# Fitting a minibinder to the helices of an OmpH family protein

This site asks a binder to cover scattered hydrophobic patches while accommodating the glutamates, arginines and glutamines that lie between them. Burying the nonpolar surface is attractive, but any charge or amide buried with it gives up water and needs a new partner. The target is an OmpH family outer membrane protein from Rikenellaceae, and the site is mostly helical.

Target sequence: MKKVLKLTLALAMMMSASSLFAQKFGRIDTSAILVAMPETKEMQSSMETFVAGLRETLETMQVEYNNKVQEFQKNLNTWSEAISQVKQKDLVDLQGRIEEYQRAAAQDIQNKEIELRNPIIEKAKAAIDKVAAANGYLAVFDTSMGSLAYFDEAALTDIAPLVRTELGIKEEAAN

Starting minibinder: DKKKKRYIQFLEFQVKSLRRQLKELKELFDDYEKNNNGGFFFESFADFIKEQYKKIYKQYLKYKKELKKIKK

Backbone model:
């Protein structure tokens, strides 16, 4: 009984010691991964198309406003007071609609960027999780945005090459 | 004389409206920069705001200059 207890204690100590020496920690710059993913280029193209549509509508409204400004300036001396008041109210109302549209367009652009970005971030995270699990990493630190004041580059392994391979990102041959 | 006053009021409306738009665009851009986590995915927003700001600023300067001229 006492020999079995000593053996159990020794095994527990060896297992504990092995766990401390076998721990693997990695690092990755997630911003660099996201920039390199082909989905980011596709997102950029989609955003350019989306913004172009919003810009076209805004420019149409701005042209209409400028035409009404020119009409007002041209007829300042010939319109009755009643007509001038209606025309000025039209300018005020259209200007308000332009300002409201600018605000809504800015919000739509932000919302669209979040919508397109989230699947890309999720794919990158899944690739990191898969690589880390397959290679026995206990934790992987994100080195983007200066979140780590210091790390030993030799001891904290950069898993970016493995993650790039998992995502199918070409490294050197890309033009 | 009365037509000149009406035109000055029109120019003052233009300058005031454009100044308000410039202020709003700046506030939108500042809020975006404060909340931007990586910068890379928000370039479309920044480009849109900068483009509108430049356009409106040119119009603002045009009307401000005209208002100064007519008030002398």
């Amino acid at each position: 009984m006492k020999k079995v207890l000593k053996l159990t204690l020794a095994l527990a100590m060896m297992m504990s010691a092995s766990s401390l020496f076998a721990q693997k920690f990695g690092r990755i710059d997630t911003s660099a991964i996201l920039v390199a993913m082909p989905e980011t280029k596709e997102m950029q193209s989609s955003m350019e198309t989306f913004v172009a549509g919003l810009r076209e509508t805004l420019e149409t409204m701005q042209v209409e406003y400028n035409n009404k400004v020119q009409e007002f300036q041209k007829n300042l001396n010939t319109w009755s007071e009643a007509i001038s008041q209606v025309k000025q109210k039209d300018l005020v109302d259209l200007q308000g609609r332009i300002e409201e549209y600018q605000r809504a367009a800015a919000q739509d652009i932000q919302n669209k960027e979040i919508e397109l970005r989230n699947p890309i971030i999720e794919k990158a995270k899944a690739a990191i999780d898969k690589v880390a699990a397959a290679n026995g990493y206990l934790a992987v630190f994100d080195t983007s945005m200066g979140s780590l004041a210091y790390f030993d580059e030799a001891a904290l392994t950069d898993i970016a090459p493995l993650v790039r391979t998992e995502l199918g990102i070409k490294e050197e041959a890309a033009n | 004389d009365k037509k000149k006053k009406r035109y000055i009021q029109f120019l003052e409306f233009q300058v005031k409206s454009l100044r308000r738009q410039l202020k709003e665009l700046k506030e939108l851009f500042d809020d975006y920069e404060k909340n931007n986590n990586g910068g890379f995915f928000f370039e479309s927003f920044a480009d849109f705001i900068k483009e509108q700001y430049k356009k409106i600023y040119k119009q603002y300067l045009k009307y401000k200059k005209e208002l100064k001229k007519i008030k002398k």

The 72-residue binder meets the target with two helices and the loop between them. All structures and changes in binding described here are computed, and none has been measured. Each mutant carries one replacement and is compared with the template, the best design up to that point, which is initially the starting sequence.

## E24V

E24V, in the binder's first helix, is predicted to bind more weakly. The glutamate forms a salt bridge with target R103, whereas valine leaves that arginine and rests against target E99. A short, branched side chain probably cannot reach R103, and it is also less suited to a helix.

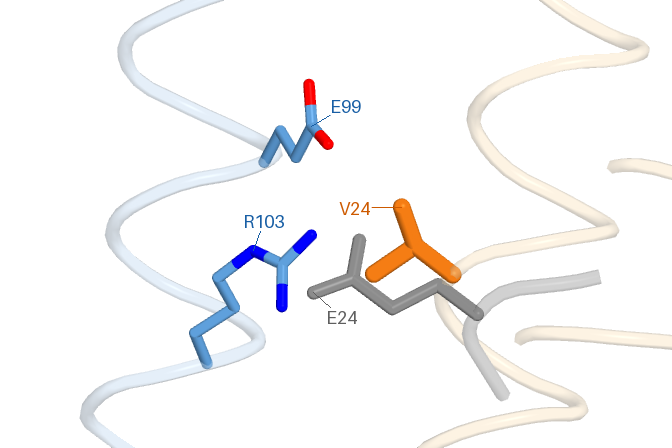
E24V near target E99 and R103, with the old side chain in gray, the new one in orange and target residues in blue. Only one of the repeated predictions is pictured each time, with dashes for its possible hydrogen bonds; only those that persist from model to model count as bonds in the text.

## F45Q

With F45Q, in the second helix, the modelled interaction gets weaker. Glutamine still lies against target A106, I109 and Q110, but a hydrogen bond to the A106 backbone replaces the one from the binder's backbone to target E113. An amide is probably poorer cover for this partly nonpolar patch than a ring.

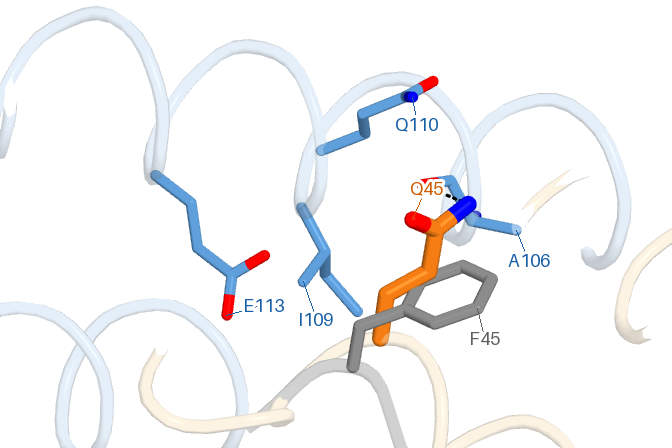
F45Q with target A106, I109, Q110 and E113.

## R20F

The R20F mutant underperforms in silico. This first-helix arginine pairs with target E99, while phenylalanine finds no lasting partner. The likely cost is a salt bridge given up for a ring with nothing to cover.

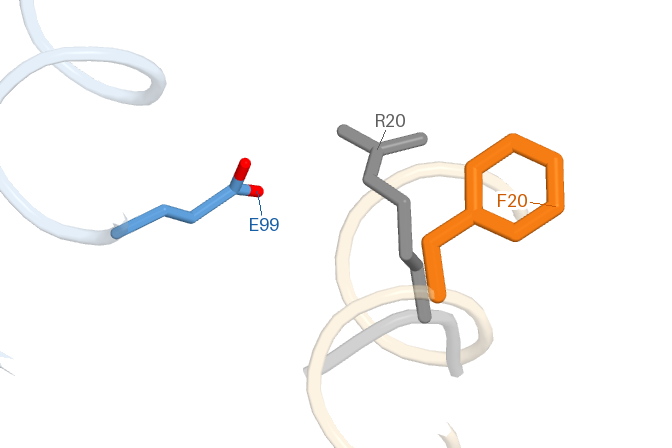
R20F beside target E99.

## F48L

F48L is expected to be a much weaker binder. From the second helix, phenylalanine spans target V51, L58, A105 and I109, but leucine reaches only V51 and I109. Since both residues are hydrophobic, the result suggests that this patch needs the size and shape of the ring.

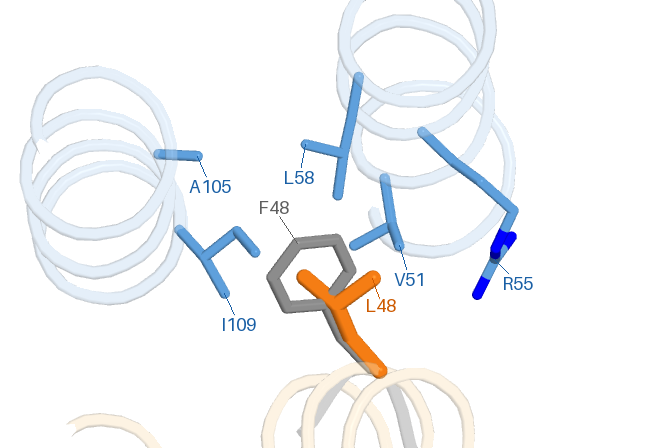
F48L among target V51, R55, L58, A105 and I109.

## E51P

Binding is predicted to weaken with E51P. The glutamate lies along target R55 and forms a salt bridge with it, although target E59 is close enough to repel. Proline loses the contact altogether and, lacking a backbone NH, may also distort the second helix.

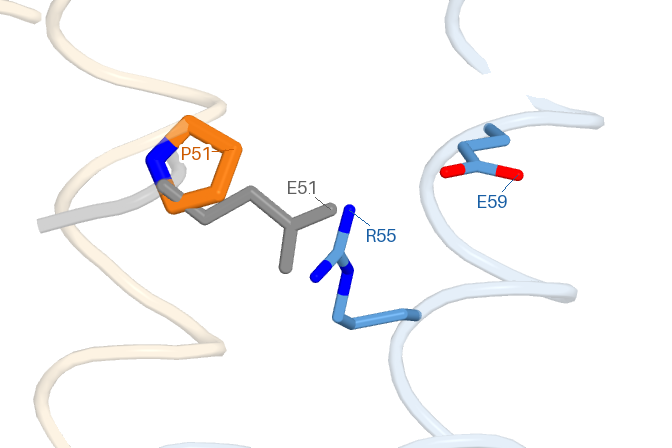
E51P near target R55 and E59.

## Q21P

Q21P underperforms the template in silico. Both residues touch target E99, so the local contact explains little. Proline probably strains the first helix, and farther away the backbone of binder F45 loses its hydrogen bond to target E113.

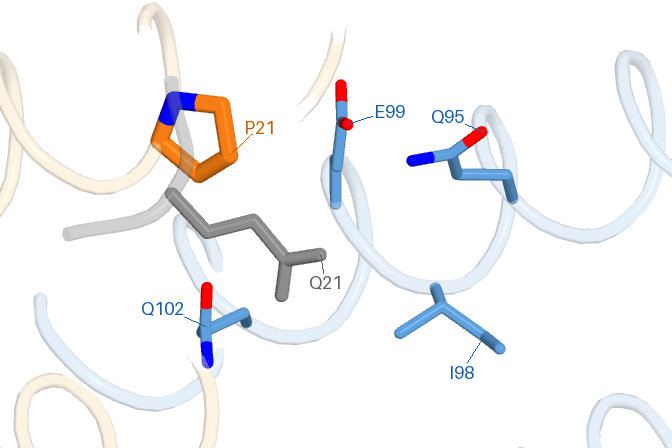
Q21P with target Q95, I98, E99 and Q102.

## S44T

The modelled interaction gets weaker with S44T. At the start of the second helix, serine touches target M47 while its backbone hydrogen-bonds to target E113. Threonine loses both and meets target V51 instead, which suggests that even an extra methyl group upsets the fit.

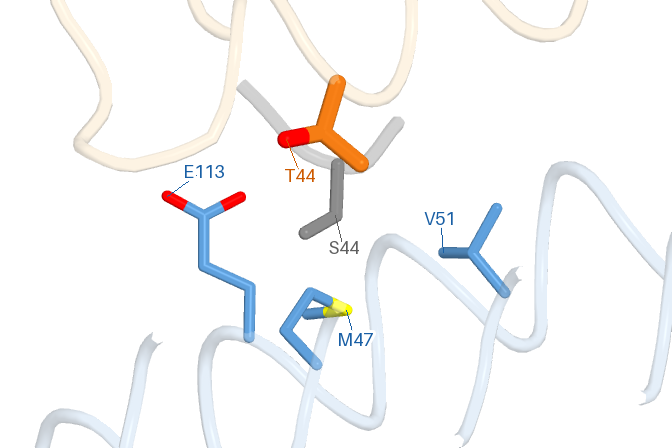
S44T with target M47, V51 and E113.

## F13N

F13N leaves predicted binding about the same. The first-helix ring lies against target V92, whereas asparagine only grazes target Q88. This hydrophobic contact apparently contributes little in the current template.

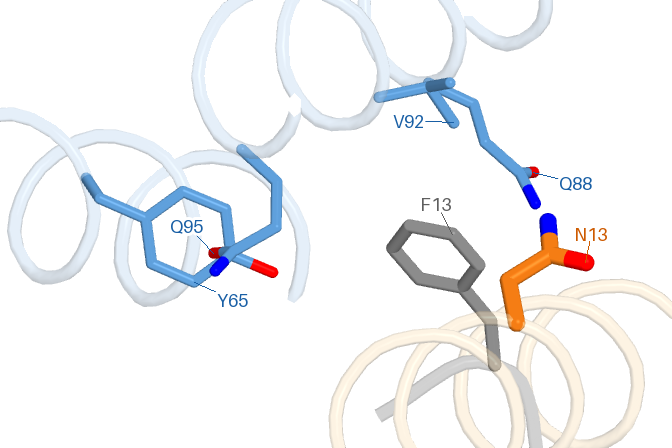
F13N near target Y65, Q88, V92 and Q95.

## S17D

S17D is expected to be a weaker binder. Serine sits against target Q95, which aspartate hardly reaches, and along the same helix binder R6 and F10 lose contact with target L76 and F72, respectively. A carboxylate may be costly to bury here, with no positive partner and target E99 in the vicinity.

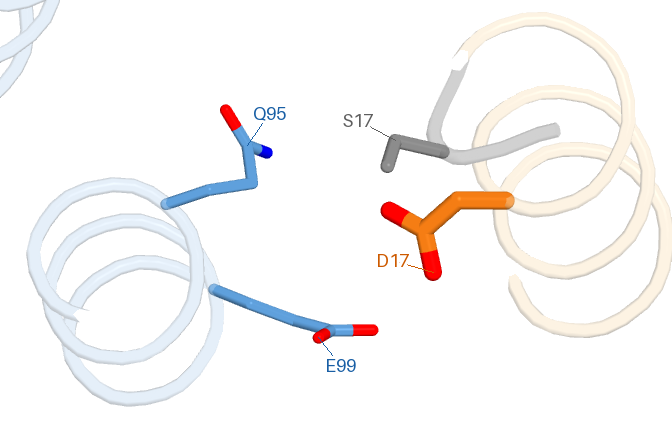
S17D beside target Q95 and E99.

## S44R

The S44R mutant is predicted to bind more weakly. Arginine keeps the contact with target M47 and adds a salt bridge to target E48. However, the backbones of binder residues 44 and 45 both lose their hydrogen bonds to target E113, and a new one from binder F42 evidently does not compensate. As with threonine, a larger residue seems to unseat the start of the helix.

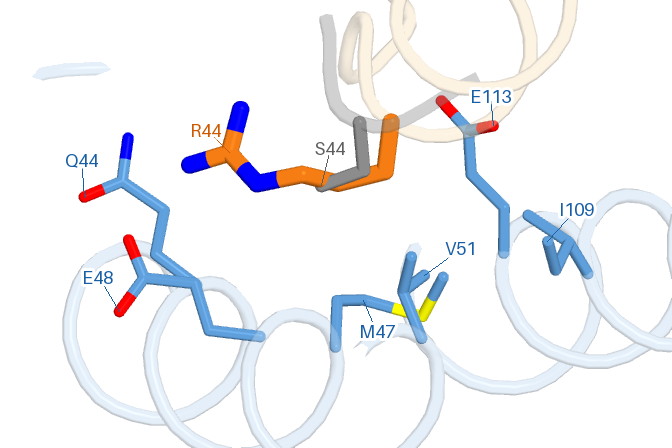
S44R with target Q44, M47, E48, V51, I109 and E113.

## E43S

E43S, in the binder's loop, outperforms the template in silico. The glutamate only brushes target Q44 and E113, while serine hydrogen-bonds to E113. Offering that carboxylate a hydroxyl in place of another acid plausibly accounts for the gain. The loop also resettles, with binder F40 moving onto target R117 and I121 and binder F41 taking over target V35. This mutant becomes the template.

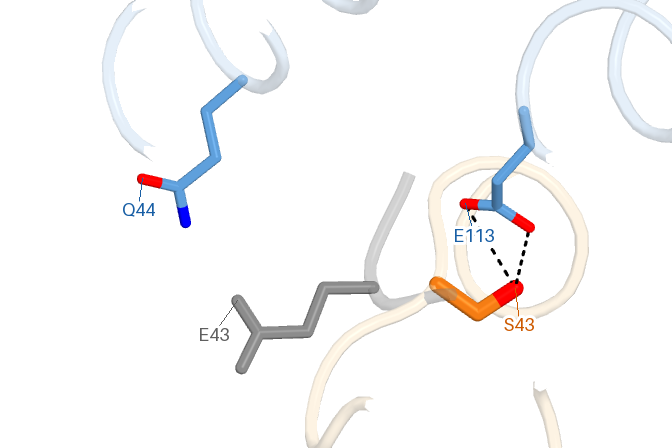
E43S near target Q44 and E113.

## Q21R

With Q21R, the modelled interaction gets stronger. Arginine keeps glutamine's contact with target E99, lies along target Q102 and hydrogen-bonds to both Q102 and target Q62. Its length and multiple donors appear well matched to these amides, and its charge should suit the acidic neighbour. The template now carries E43S and Q21R.

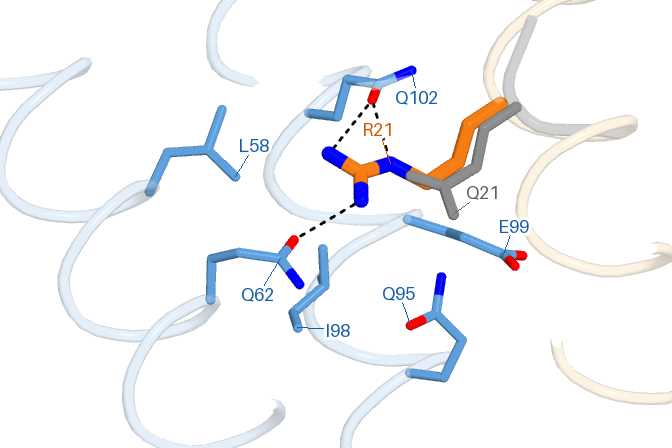
Q21R among target L58, Q62, Q95, I98, E99 and Q102.

## Q59D

Q59D makes no appreciable difference in silico. This second-helix glutamine only skims target Q62 and N66, and aspartate has no persistent contact. The position seems too peripheral to matter much, and the template stays as it is.

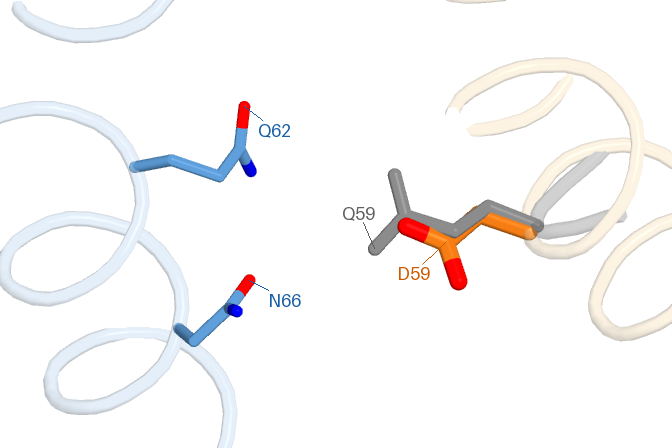
Q59D near target Q62 and N66.

## E24M

E24M is expected to bind about as well as the template and is not carried forward. Methionine gives up the salt bridge to target R103 but still lies against that residue and adds contact with target Q102. Taken with the valine result on the earlier template, this suggests that a long side chain reaching R103 can make up for the missing charge.

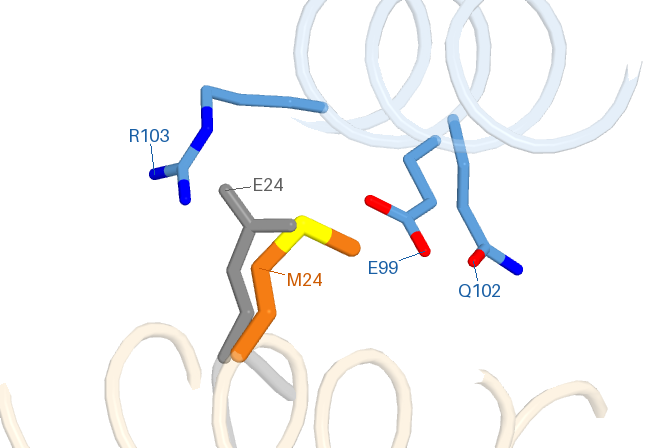
E24M with target E99, Q102 and R103.

## K55D

The modelled interaction is essentially unchanged by K55D. The second-helix lysine forms a salt bridge with target E59, and aspartate stays out of contact. That ion pair may be exposed enough for water to replace it cheaply. The template keeps its lysine.

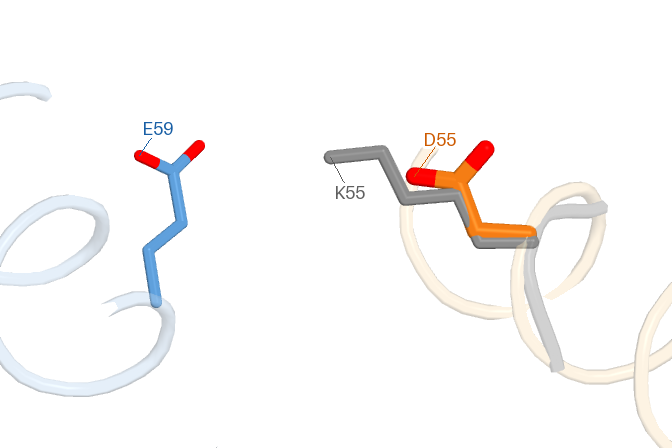
K55D beside target E59.

## S43D

S43D is predicted to bind far more weakly. Aspartate removes the loop serine's hydrogen bond to target E113 and puts a negative charge close to that glutamate. Binder N37 also loses its hydrogen bonds to target R117, but it does so in E24M without penalty. Repulsion is therefore the likelier cause, consistent with the gain from removing the original acid here.

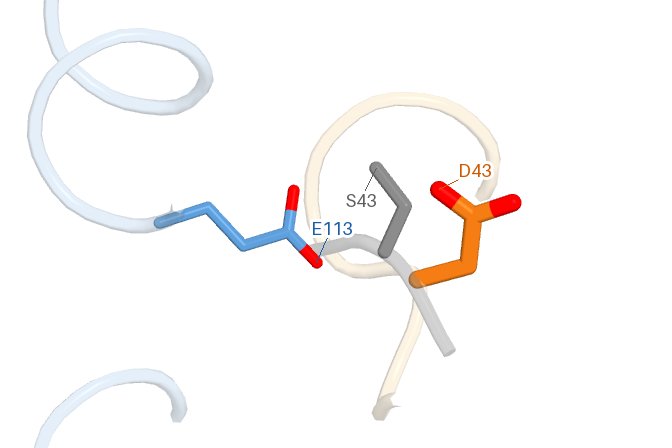
S43D beside target E113.

## R21F

The R21F mutant underperforms in silico. The ring lies against target E99, Q102 and R103 but cannot make arginine's hydrogen bonds to target Q62 and Q102. Bulk alone apparently does not satisfy this polar patch, so arginine stays.

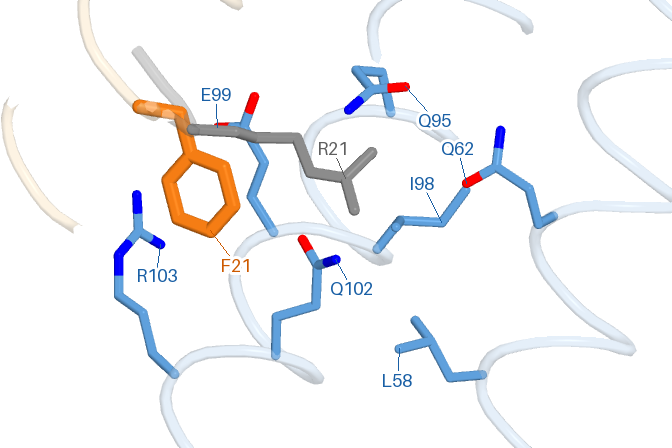
R21F among target L58, Q62, Q95, I98, E99, Q102 and R103.

## The final design

The best design overall combines E43S and Q21R. It is expected to be a stronger binder than the starting sequence, and its interface is predicted with confidence.

Final sequence: DKKKKRYIQFLEFQVKSLRRRLKELKELFDDYEKNNNGGFFFSSFADFIKEQYKKIYKQYLKYKKELKKIKK

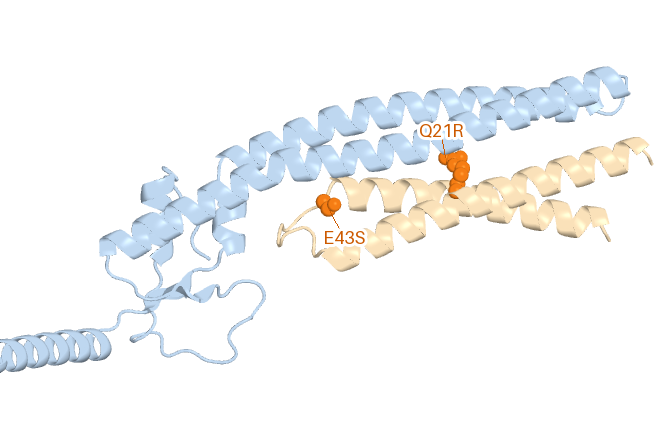
The whole final complex, with the target in pale blue, the binder in pale orange and the side chains that differ from the start as orange spheres.

## What this target wants from a binder

The predictions favor aromatic rings at binder positions 45 and 48, covering the surface around target A106 and I109, with F48 especially sensitive to replacement. Beside them, target E113 is best served by a hydroxyl at binder position 43 and by backbone hydrogen bonds from positions 44 and 45, with a small serine at 44.

On the binder's first helix, the predictions favor R20 opposite target E99, R21 reaching target Q62 and Q102, and a long side chain such as glutamate or methionine at 24 against target R103. On the second helix, E51 pairs with target R55, although the proline mutant cannot separate the value of that pair from damage to the helix.

Binder positions 13, 55 and 59 tolerate the replacements tried. Binder F10 covers target V69, F72 and L91, and binder F40 and F41 cover the patch around target L34, V35 and T40, but none of these is tested by replacement.

The modelled results argue against acids at binder position 43, aspartate at 17, larger residues at 44, prolines within the helices and phenylalanine in place of either interface arginine at 20 or 21.